The binder covers a patch of strands and loops on a DUF1496 domain-containing protein from Enterobacterales. Tryptophan, phenylalanine and glycine residues line the strands, and the surrounding loops mix hydrophobic and charged side chains.

The target sequence: MNKKLKLTLGLSLSLLAINAYAVTWDELETVKTSEGFSPFEGCNESISCELLAEEGRYSVVQTQLGRDCESGGIWVVNAKNKQAVFMPKMTNCDFDIEKNAVVIYPQQGYANIYQGSTNATPSISEVELP

The starting design, an 81-residue minibinder: SVEELKEKALEIVKDYPSLKKIVEEFIEKLKKSKDVSELMKEFLKFLSDLEEEAEKVGLEKKSLLKVEEHVFIALYIVYNQ

This is the structural model for those sequences.
Amino acid sequence: MNKKLKLTLGLSLSLLAINAYAVTWDELETVKTSEGFSPFEGCNESISCELLAEEGRYSVVQTQLGRDCESGGIWVVNAKNKQAVFMPKMTNCDFDIEKNAVVIYPQQGYANIYQGSTNATPSISEVELP
Amino acid sequence: SVEELKEKALEIVKDYPSLKKIVEEFIEKLKKSKDVSELMKEFLKFLSDLEEEAEKVGLEKKSLLKVEEHVFIALYIVYNQ
């Protein structure tokens, strides 16, 4: 077996994998809750949506509920199995999510939100990764 | 639909009359309200009341999260109509 040939093919596949790794809003539109709701339908077309954190297959995404509710919906996403779960307690129209740290712990199986820019305080929201 | 989501939430808490009442009362507010800011404040109070009562009666955390998710989706549907 020619090892040089395997190495060349490996480099080509790595470049394709890097490009395919980036999540897009079109990919998020296929994501559903366990009950079949599609929280990201219309993201950045009819509603404002923002990617808050991304760690491999996992992300945390904010969906806007109208002009006056910037922190309307917060969702934890697994892009590989196309599932989302709701992060409760973060639905607050006056809440400034930019002042909080959003952290995904893939090995531990949770996503957390912390008050402030550090995980030195207790989390204010914690959701098991889907 | 809002009614399907209500029914799914109530099924989860069917054995807990106090949780059932909390869910039913919020869904009624949802049907009557047109004020998004007030509805979101009522939702946050609903989450707090539900979580406090769920701890008292021993509802499992995974079940609690599903109730909260169903009710939020109902809120989402009404608000974006």

The binder meets this surface mainly with helices 3 and 4. Every structure and binding effect here is computed, not measured. Each step mutates the current lead, the best design so far, and is compared with it.

## Step 1: E51Y and Y76F

What happens when the binder takes E51Y and Y76F together? Glu51, on helix 3, forms a salt bridge with the target's Lys89, while Tyr76, on helix 4, rests against the target's Phe37 and Leu65. Computed binding drops sharply, and the variant cannot be placed reliably. A charge and a hydroxyl disappear at once, so neither can be blamed alone.

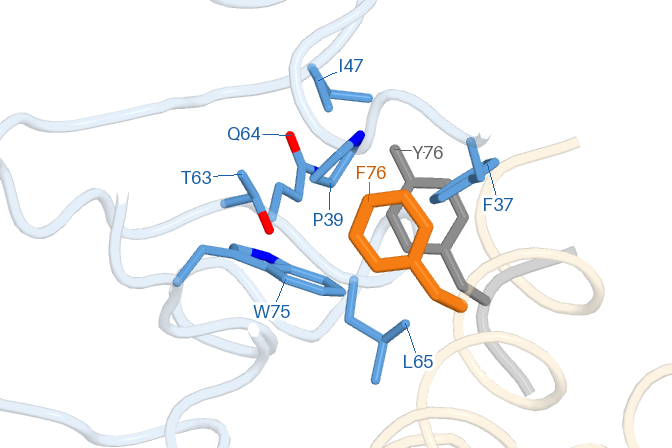
Y76F near the target's Phe37, Pro39, Thr63 and Leu65, with the old side chain gray, the new one orange and target residues blue. In every panel, a dashed line is a polar contact in that particular model; some don't hold up in repeat predictions, and the text doesn't count them.

## Step 2: F72L

Can leucine stand in for phenylalanine in F72L? The binder's Phe72, on helix 4, lies against the target's Gly72, Gly73, Trp75 and Phe86. The variant ranks far worse, with no trustworthy bound structure. Glycines leave room for a flat ring to approach the backbone, and branched leucine probably fits that space poorly.

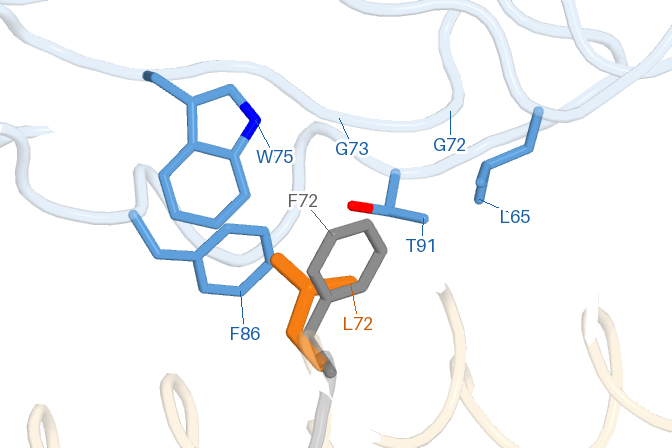
F72L overlaid on the earlier pose, by the target's Gly72, Gly73, Trp75 and Phe86.

## Step 3: E69N

What does a neutral amide do in E69N? Glu69, on the binder's helix 4, touches the target's Thr33 and Phe86 and hydrogen bonds to the Phe86 backbone. Predicted binding is greatly reduced, and the pose becomes uncertain. Asparagine can hydrogen bond too, but may be too short to reach.

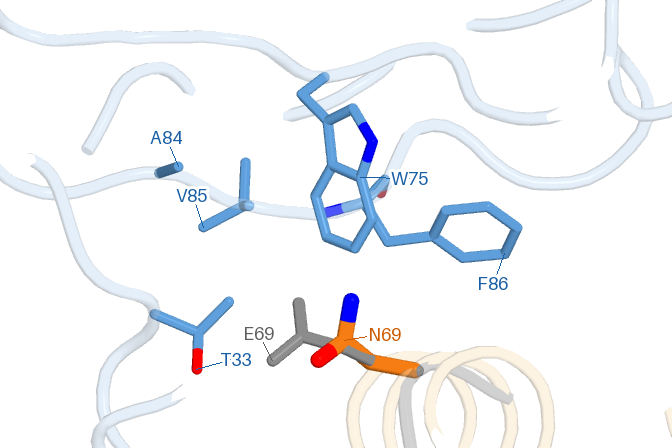
E69N overlaid on the earlier pose, by the target's Thr33, Val85 and Phe86.

## Step 4: E69R

How about a long, positive side chain, as in E69R? This replaces the same binder glutamate, with its bond to the target's Phe86 backbone. It is predicted to impair binding severely and yields no dependable complex. Arginine has reach but is a poor hydrogen bond acceptor, so both substitutions suggest a need for an acceptor at glutamate's length.

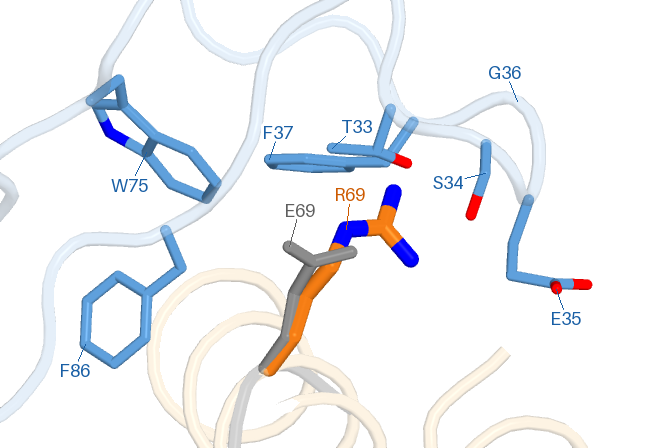
E69R overlaid on the earlier pose, by the target's Thr33, Glu35 and Phe86.

## Step 5: F72A

What follows from trimming the binder's Phe72 with F72A? Only a methyl group replaces the ring that covers the target's Gly72, Gly73, Trp75 and Phe86. Computed binding goes down steeply, and the placement is unreliable. Alanine presumably leaves a gap in the middle of the interface.

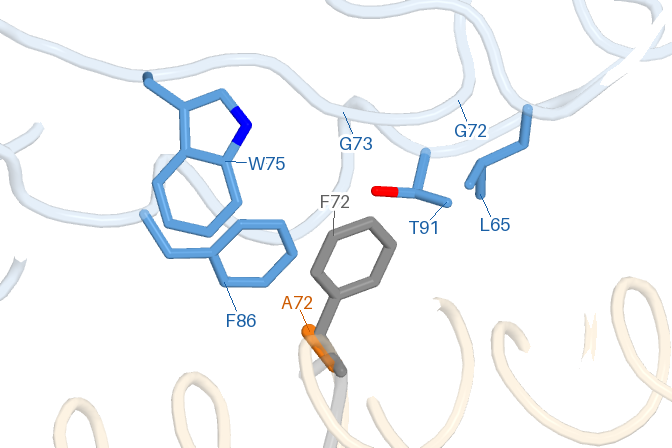
F72A overlaid on the earlier pose, by the target's Gly73, Trp75 and Phe86.

## Step 6: E51I and E68S

How does the binder respond to E51I with E68S? Glu51 pairs with the target's Lys89, and Glu68, on helix 4, leans on the target's Pro88. The pair ranks much worse, without a credible pose to inspect. Lost charge pairing or lost packing could be responsible, and serine may also weaken the helix.

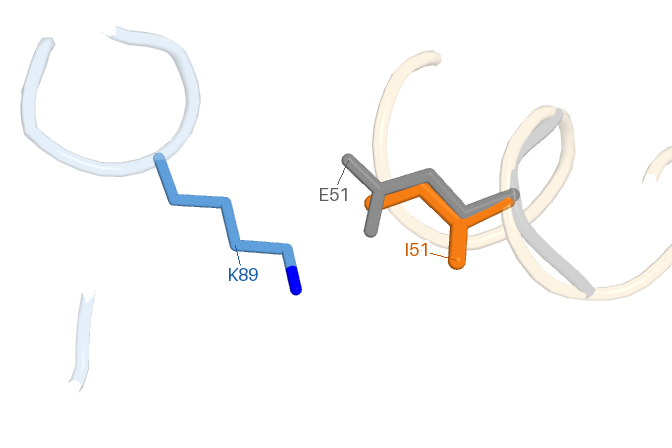
E51I overlaid on the earlier pose, beside the target's Lys89.

## Step 7: F43L

What does F43L do on helix 3? The binder's Phe43 sits against the target's Phe86 and Thr91. Predicted binding is reduced. Leucine only grazes Thr91, and the binder's Glu69 loses its backbone bond, although its Tyr76 gains hydrogen bonds. The larger ring probably helps seat the binder around Phe86. The starting design remains the current lead.

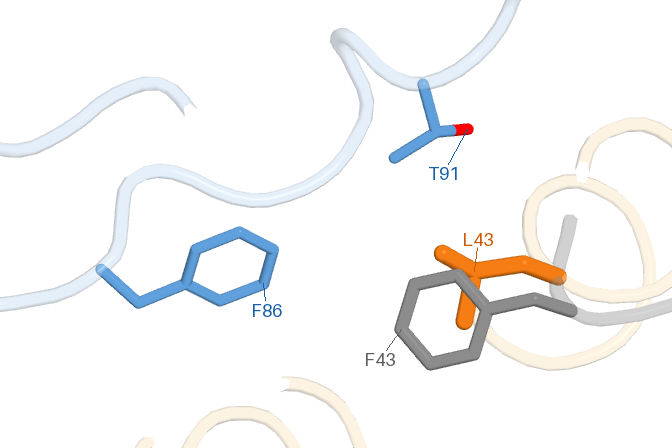
F43L beside the target's Phe86 and Thr91.

## Step 8: H70R

What changes with H70R? His70, on the binder's helix 4, touches the target's Glu35. The mutation is predicted to improve binding and gives a new lead. Arginine keeps the contact and adds a salt bridge, probably because it is longer and more reliably charged than histidine. The binder's Leu5 also comes to rest on Glu35.

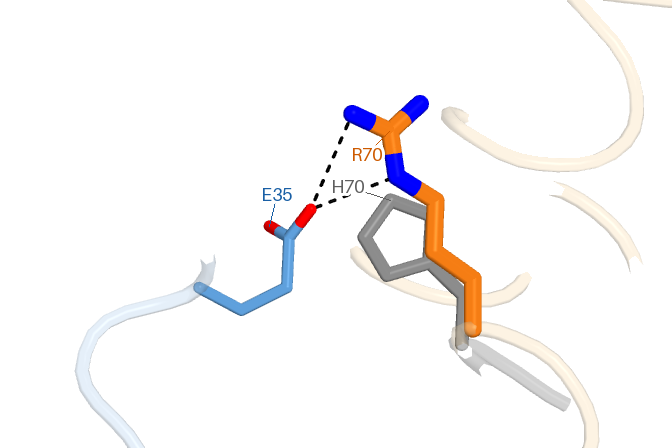
H70R beside the target's Glu35.

## Step 9: Y76F

What does Y76F do on its own? In the current lead, the binder's Tyr76 touches the target's Phe37, Pro39, Thr63, Leu65 and Trp75, hydrogen bonding to Thr63 and the Pro39 backbone. Computed binding goes down. Phenylalanine still meets Phe37, Pro39 and Leu65 but makes neither bond, suggesting that the hydroxyl anchors the ring.

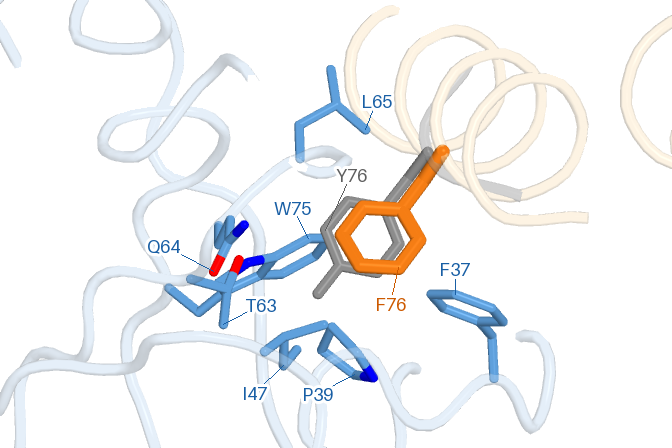
Y76F among the target's Phe37, Pro39, Thr63, Leu65 and Trp75.

## Step 10: F72L with Arg70 present

How does F72L fare in the current lead? The binder's Phe72 still covers the target's Gly72, Gly73, Trp75 and Phe86. The variant again ranks far worse and has no convincing pose. The added salt bridge apparently cannot compensate for the ring.

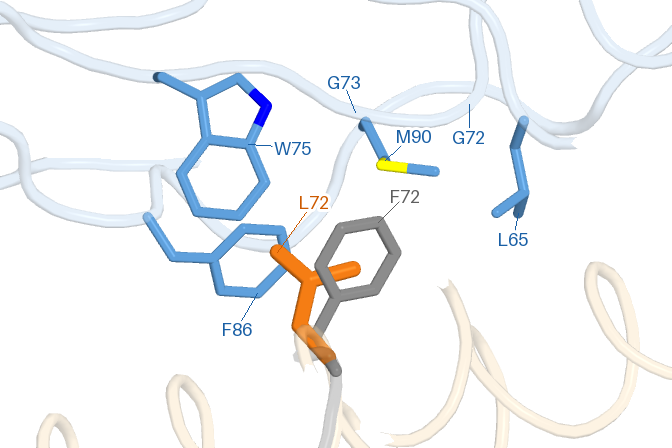
F72L overlaid on the earlier pose, by the target's Gly72, Gly73, Trp75 and Phe86.

## Step 11: K8Y and N80Q

What comes of combining K8Y and N80Q in the binder? Lys8, on helix 1, forms a salt bridge with the target's Glu35. Asn80, on helix 4, touches the target's Leu65 and hydrogen bonds to the backbone of Gln64 and Gly66. Predicted binding is reduced. Tyrosine finds no lasting contact, and the longer glutamine keeps only the Gln64 bond, so either change could be costly.

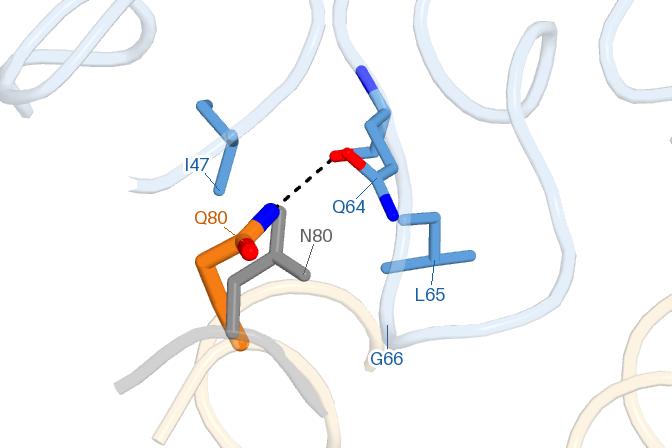
N80Q beside the target's Gln64, Leu65 and Gly66.

## Step 12: L44S

What does a small polar residue do in L44S? Leu44, on the binder's helix 3, lies against the target's Lys89, Met90 and Asn92. The variant ranks better and becomes the current lead. Serine hydrogen bonds to the Met90 backbone, and the binder's Leu47 shifts from Lys89 to Met90. This loop seems to suit a compact polar partner, and the gain comes even though the binder's Glu51 loses its salt bridge to Lys89.

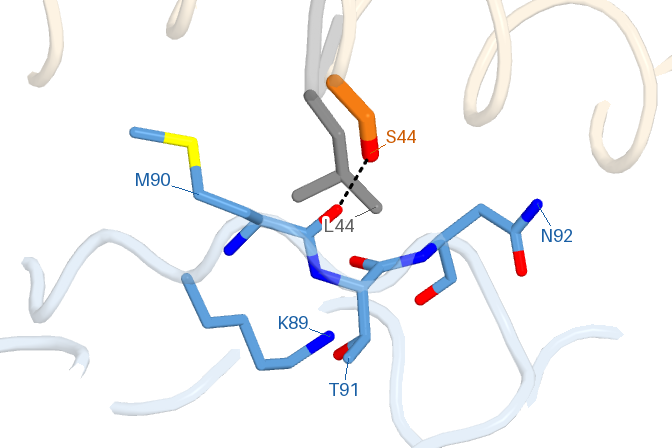
L44S beside the target's Lys89, Met90, Thr91 and Asn92.

## Step 13: Y76K

Can lysine take tyrosine's place in Y76K? The binder's Tyr76 bonds to the target's Thr63 and Pro39 backbone amid Phe37, Leu65 and Trp75. The swap is predicted to impair binding. Lysine touches only Phe37 and Leu65 and, like phenylalanine, makes neither hydrogen bond. Its charge may also sit badly among hydrophobic neighbors.

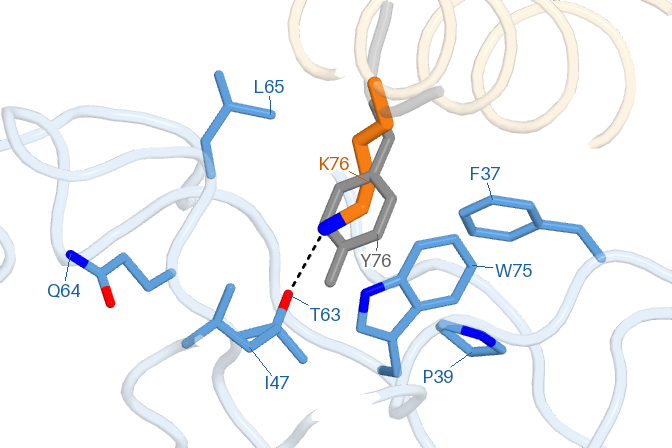
Y76K among the target's Phe37, Pro39, Thr63 and Leu65.

## Step 14: L75E

What is the effect of adding an acid with L75E? Leu75, on the binder's helix 4, contacts the target's Leu65. Computed binding falls a long way, leaving the pose in doubt. A carboxylate pressed against leucine would likely shed water without finding a polar partner.

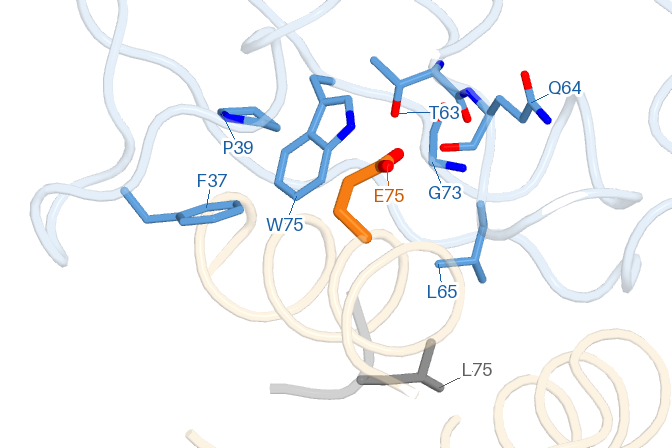
L75E overlaid on the earlier pose, near the target's Leu65 and Trp75.

## Step 15: Q81H

What does Q81H do at the binder's C-terminus? Gln81 touches the target's Phe37. Predicted binding is essentially unchanged, and the current lead stays. Histidine holds no consistent contact, which suggests that this terminal position contributes little.

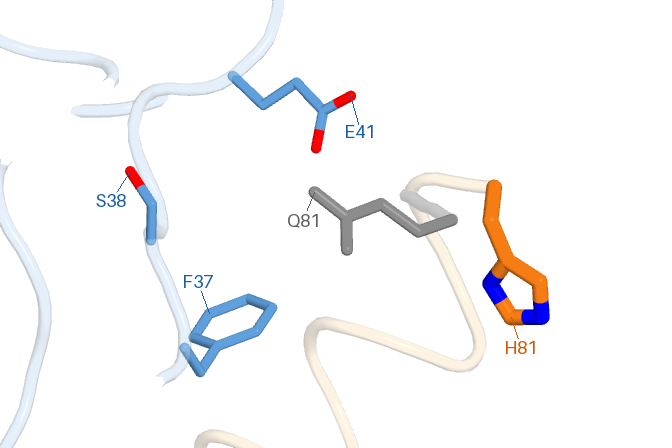
Q81H near the target's Phe37, Ser38 and Glu41.

## Step 16: E68L

How does a hydrophobic residue fare in E68L? The binder's Glu68 only brushes the target's Phe86 and Pro88. The variant ranks worse. Leucine does settle against Pro88, but the binder's Leu47 loses the target's Met90 and its Gln81 loses Phe37. The local gain may disturb the wider fit, though the contacts give no firm explanation.

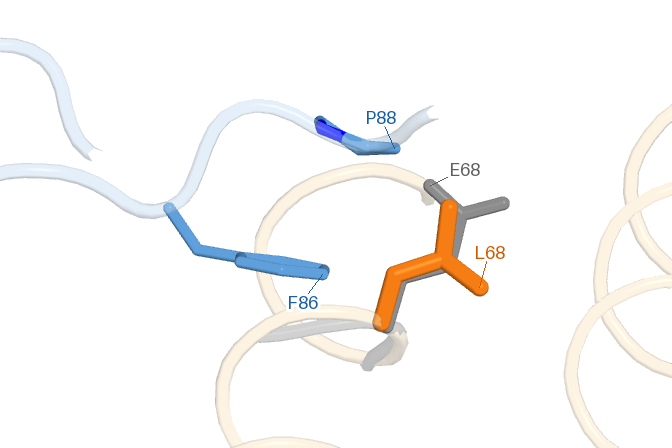
E68L beside the target's Phe86 and Pro88.

## Step 17: L39I and K41N

What do L39I and K41N do together on the binder's helix 3? Leu39 has no regular contact with the target, and Lys41 just skims the target's Asn92. Computed binding goes up, and both mutations enter the current lead. Asn41 nestles against Asn92 and hydrogen bonds to it, while Ile39 stays off the interface. The amide pairing is a plausible cause, but neither mutation is tested alone.

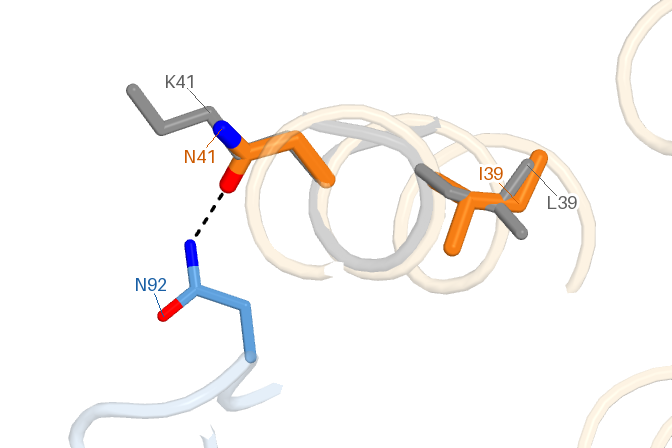
The K41N and L39I variant near the target's Asn92.

## Step 18: V36I and L75V

What happens when V36I enlarges one binder side chain and L75V shrinks another? Val36, on helix 3, touches the target's Leu65 and Cys69, and Leu75 also meets Leu65. Predicted binding is reduced. Ile36 keeps the same partners, whereas Val75 hardly reaches Leu65. Shorter reach or valine's weaker helix preference may be responsible, although V36I could contribute.

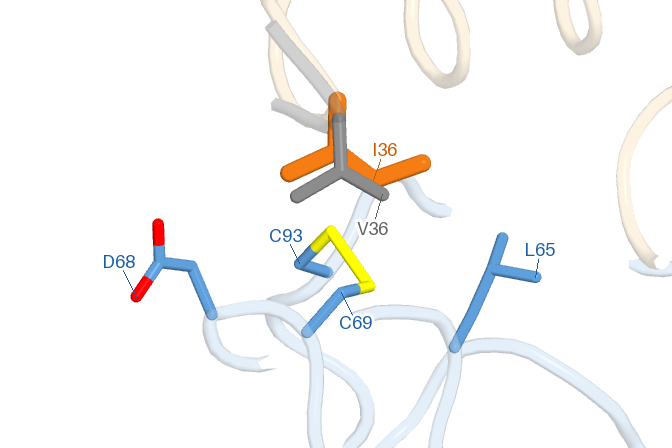
V36I beside the target's Leu65 and Cys69.

## What this target wants

The best design overall comes from step 17 and carries L39I, K41N, L44S and H70R. It ranks far better than the start, with a confidently predicted interface.

Its sequence: SVEELKEKALEIVKDYPSLKKIVEEFIEKLKKSKDVSEIMNEFSKFLSDLEEEAEKVGLEKKSLLKVEERVFIALYIVYNQ

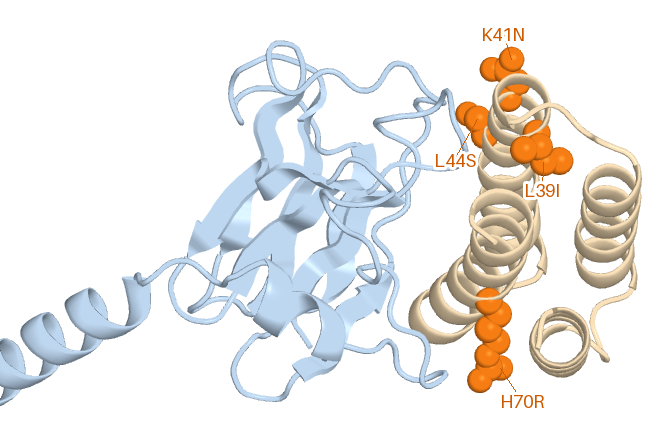
The whole final complex, with the target pale blue, the binder pale orange and side chains that differ from the start as orange spheres.

The predictions favor an interface carried by the binder's helix 4. Position 72 wants a flat aromatic ring over the target's Gly72, Gly73, Trp75 and Phe86. Position 69 favors glutamate reaching the Phe86 backbone, despite the like charge of the target's Glu35 nearby. Position 76 favors tyrosine, which combines hydrophobic contact with bonds to the target's Thr63 and Pro39 backbone. The binder's Leu75 and Phe43 add nonpolar cover for the target's Leu65 and Phe86, respectively.

Around this core, the predictions favor well-matched polar groups on the binder: arginine at 70 facing the target's Glu35, and a small serine at 44 bonding to the Met90 backbone. The binder's Lys8, Asn41 and Asn80 also make useful-looking polar contacts, though the evidence for each comes from paired mutations.

The changes to avoid, by these predictions, are smaller aliphatic residues at binder positions 43 and 72, asparagine or arginine at 69, loss of the hydroxyl at 76, an acid at 75 and leucine at 68.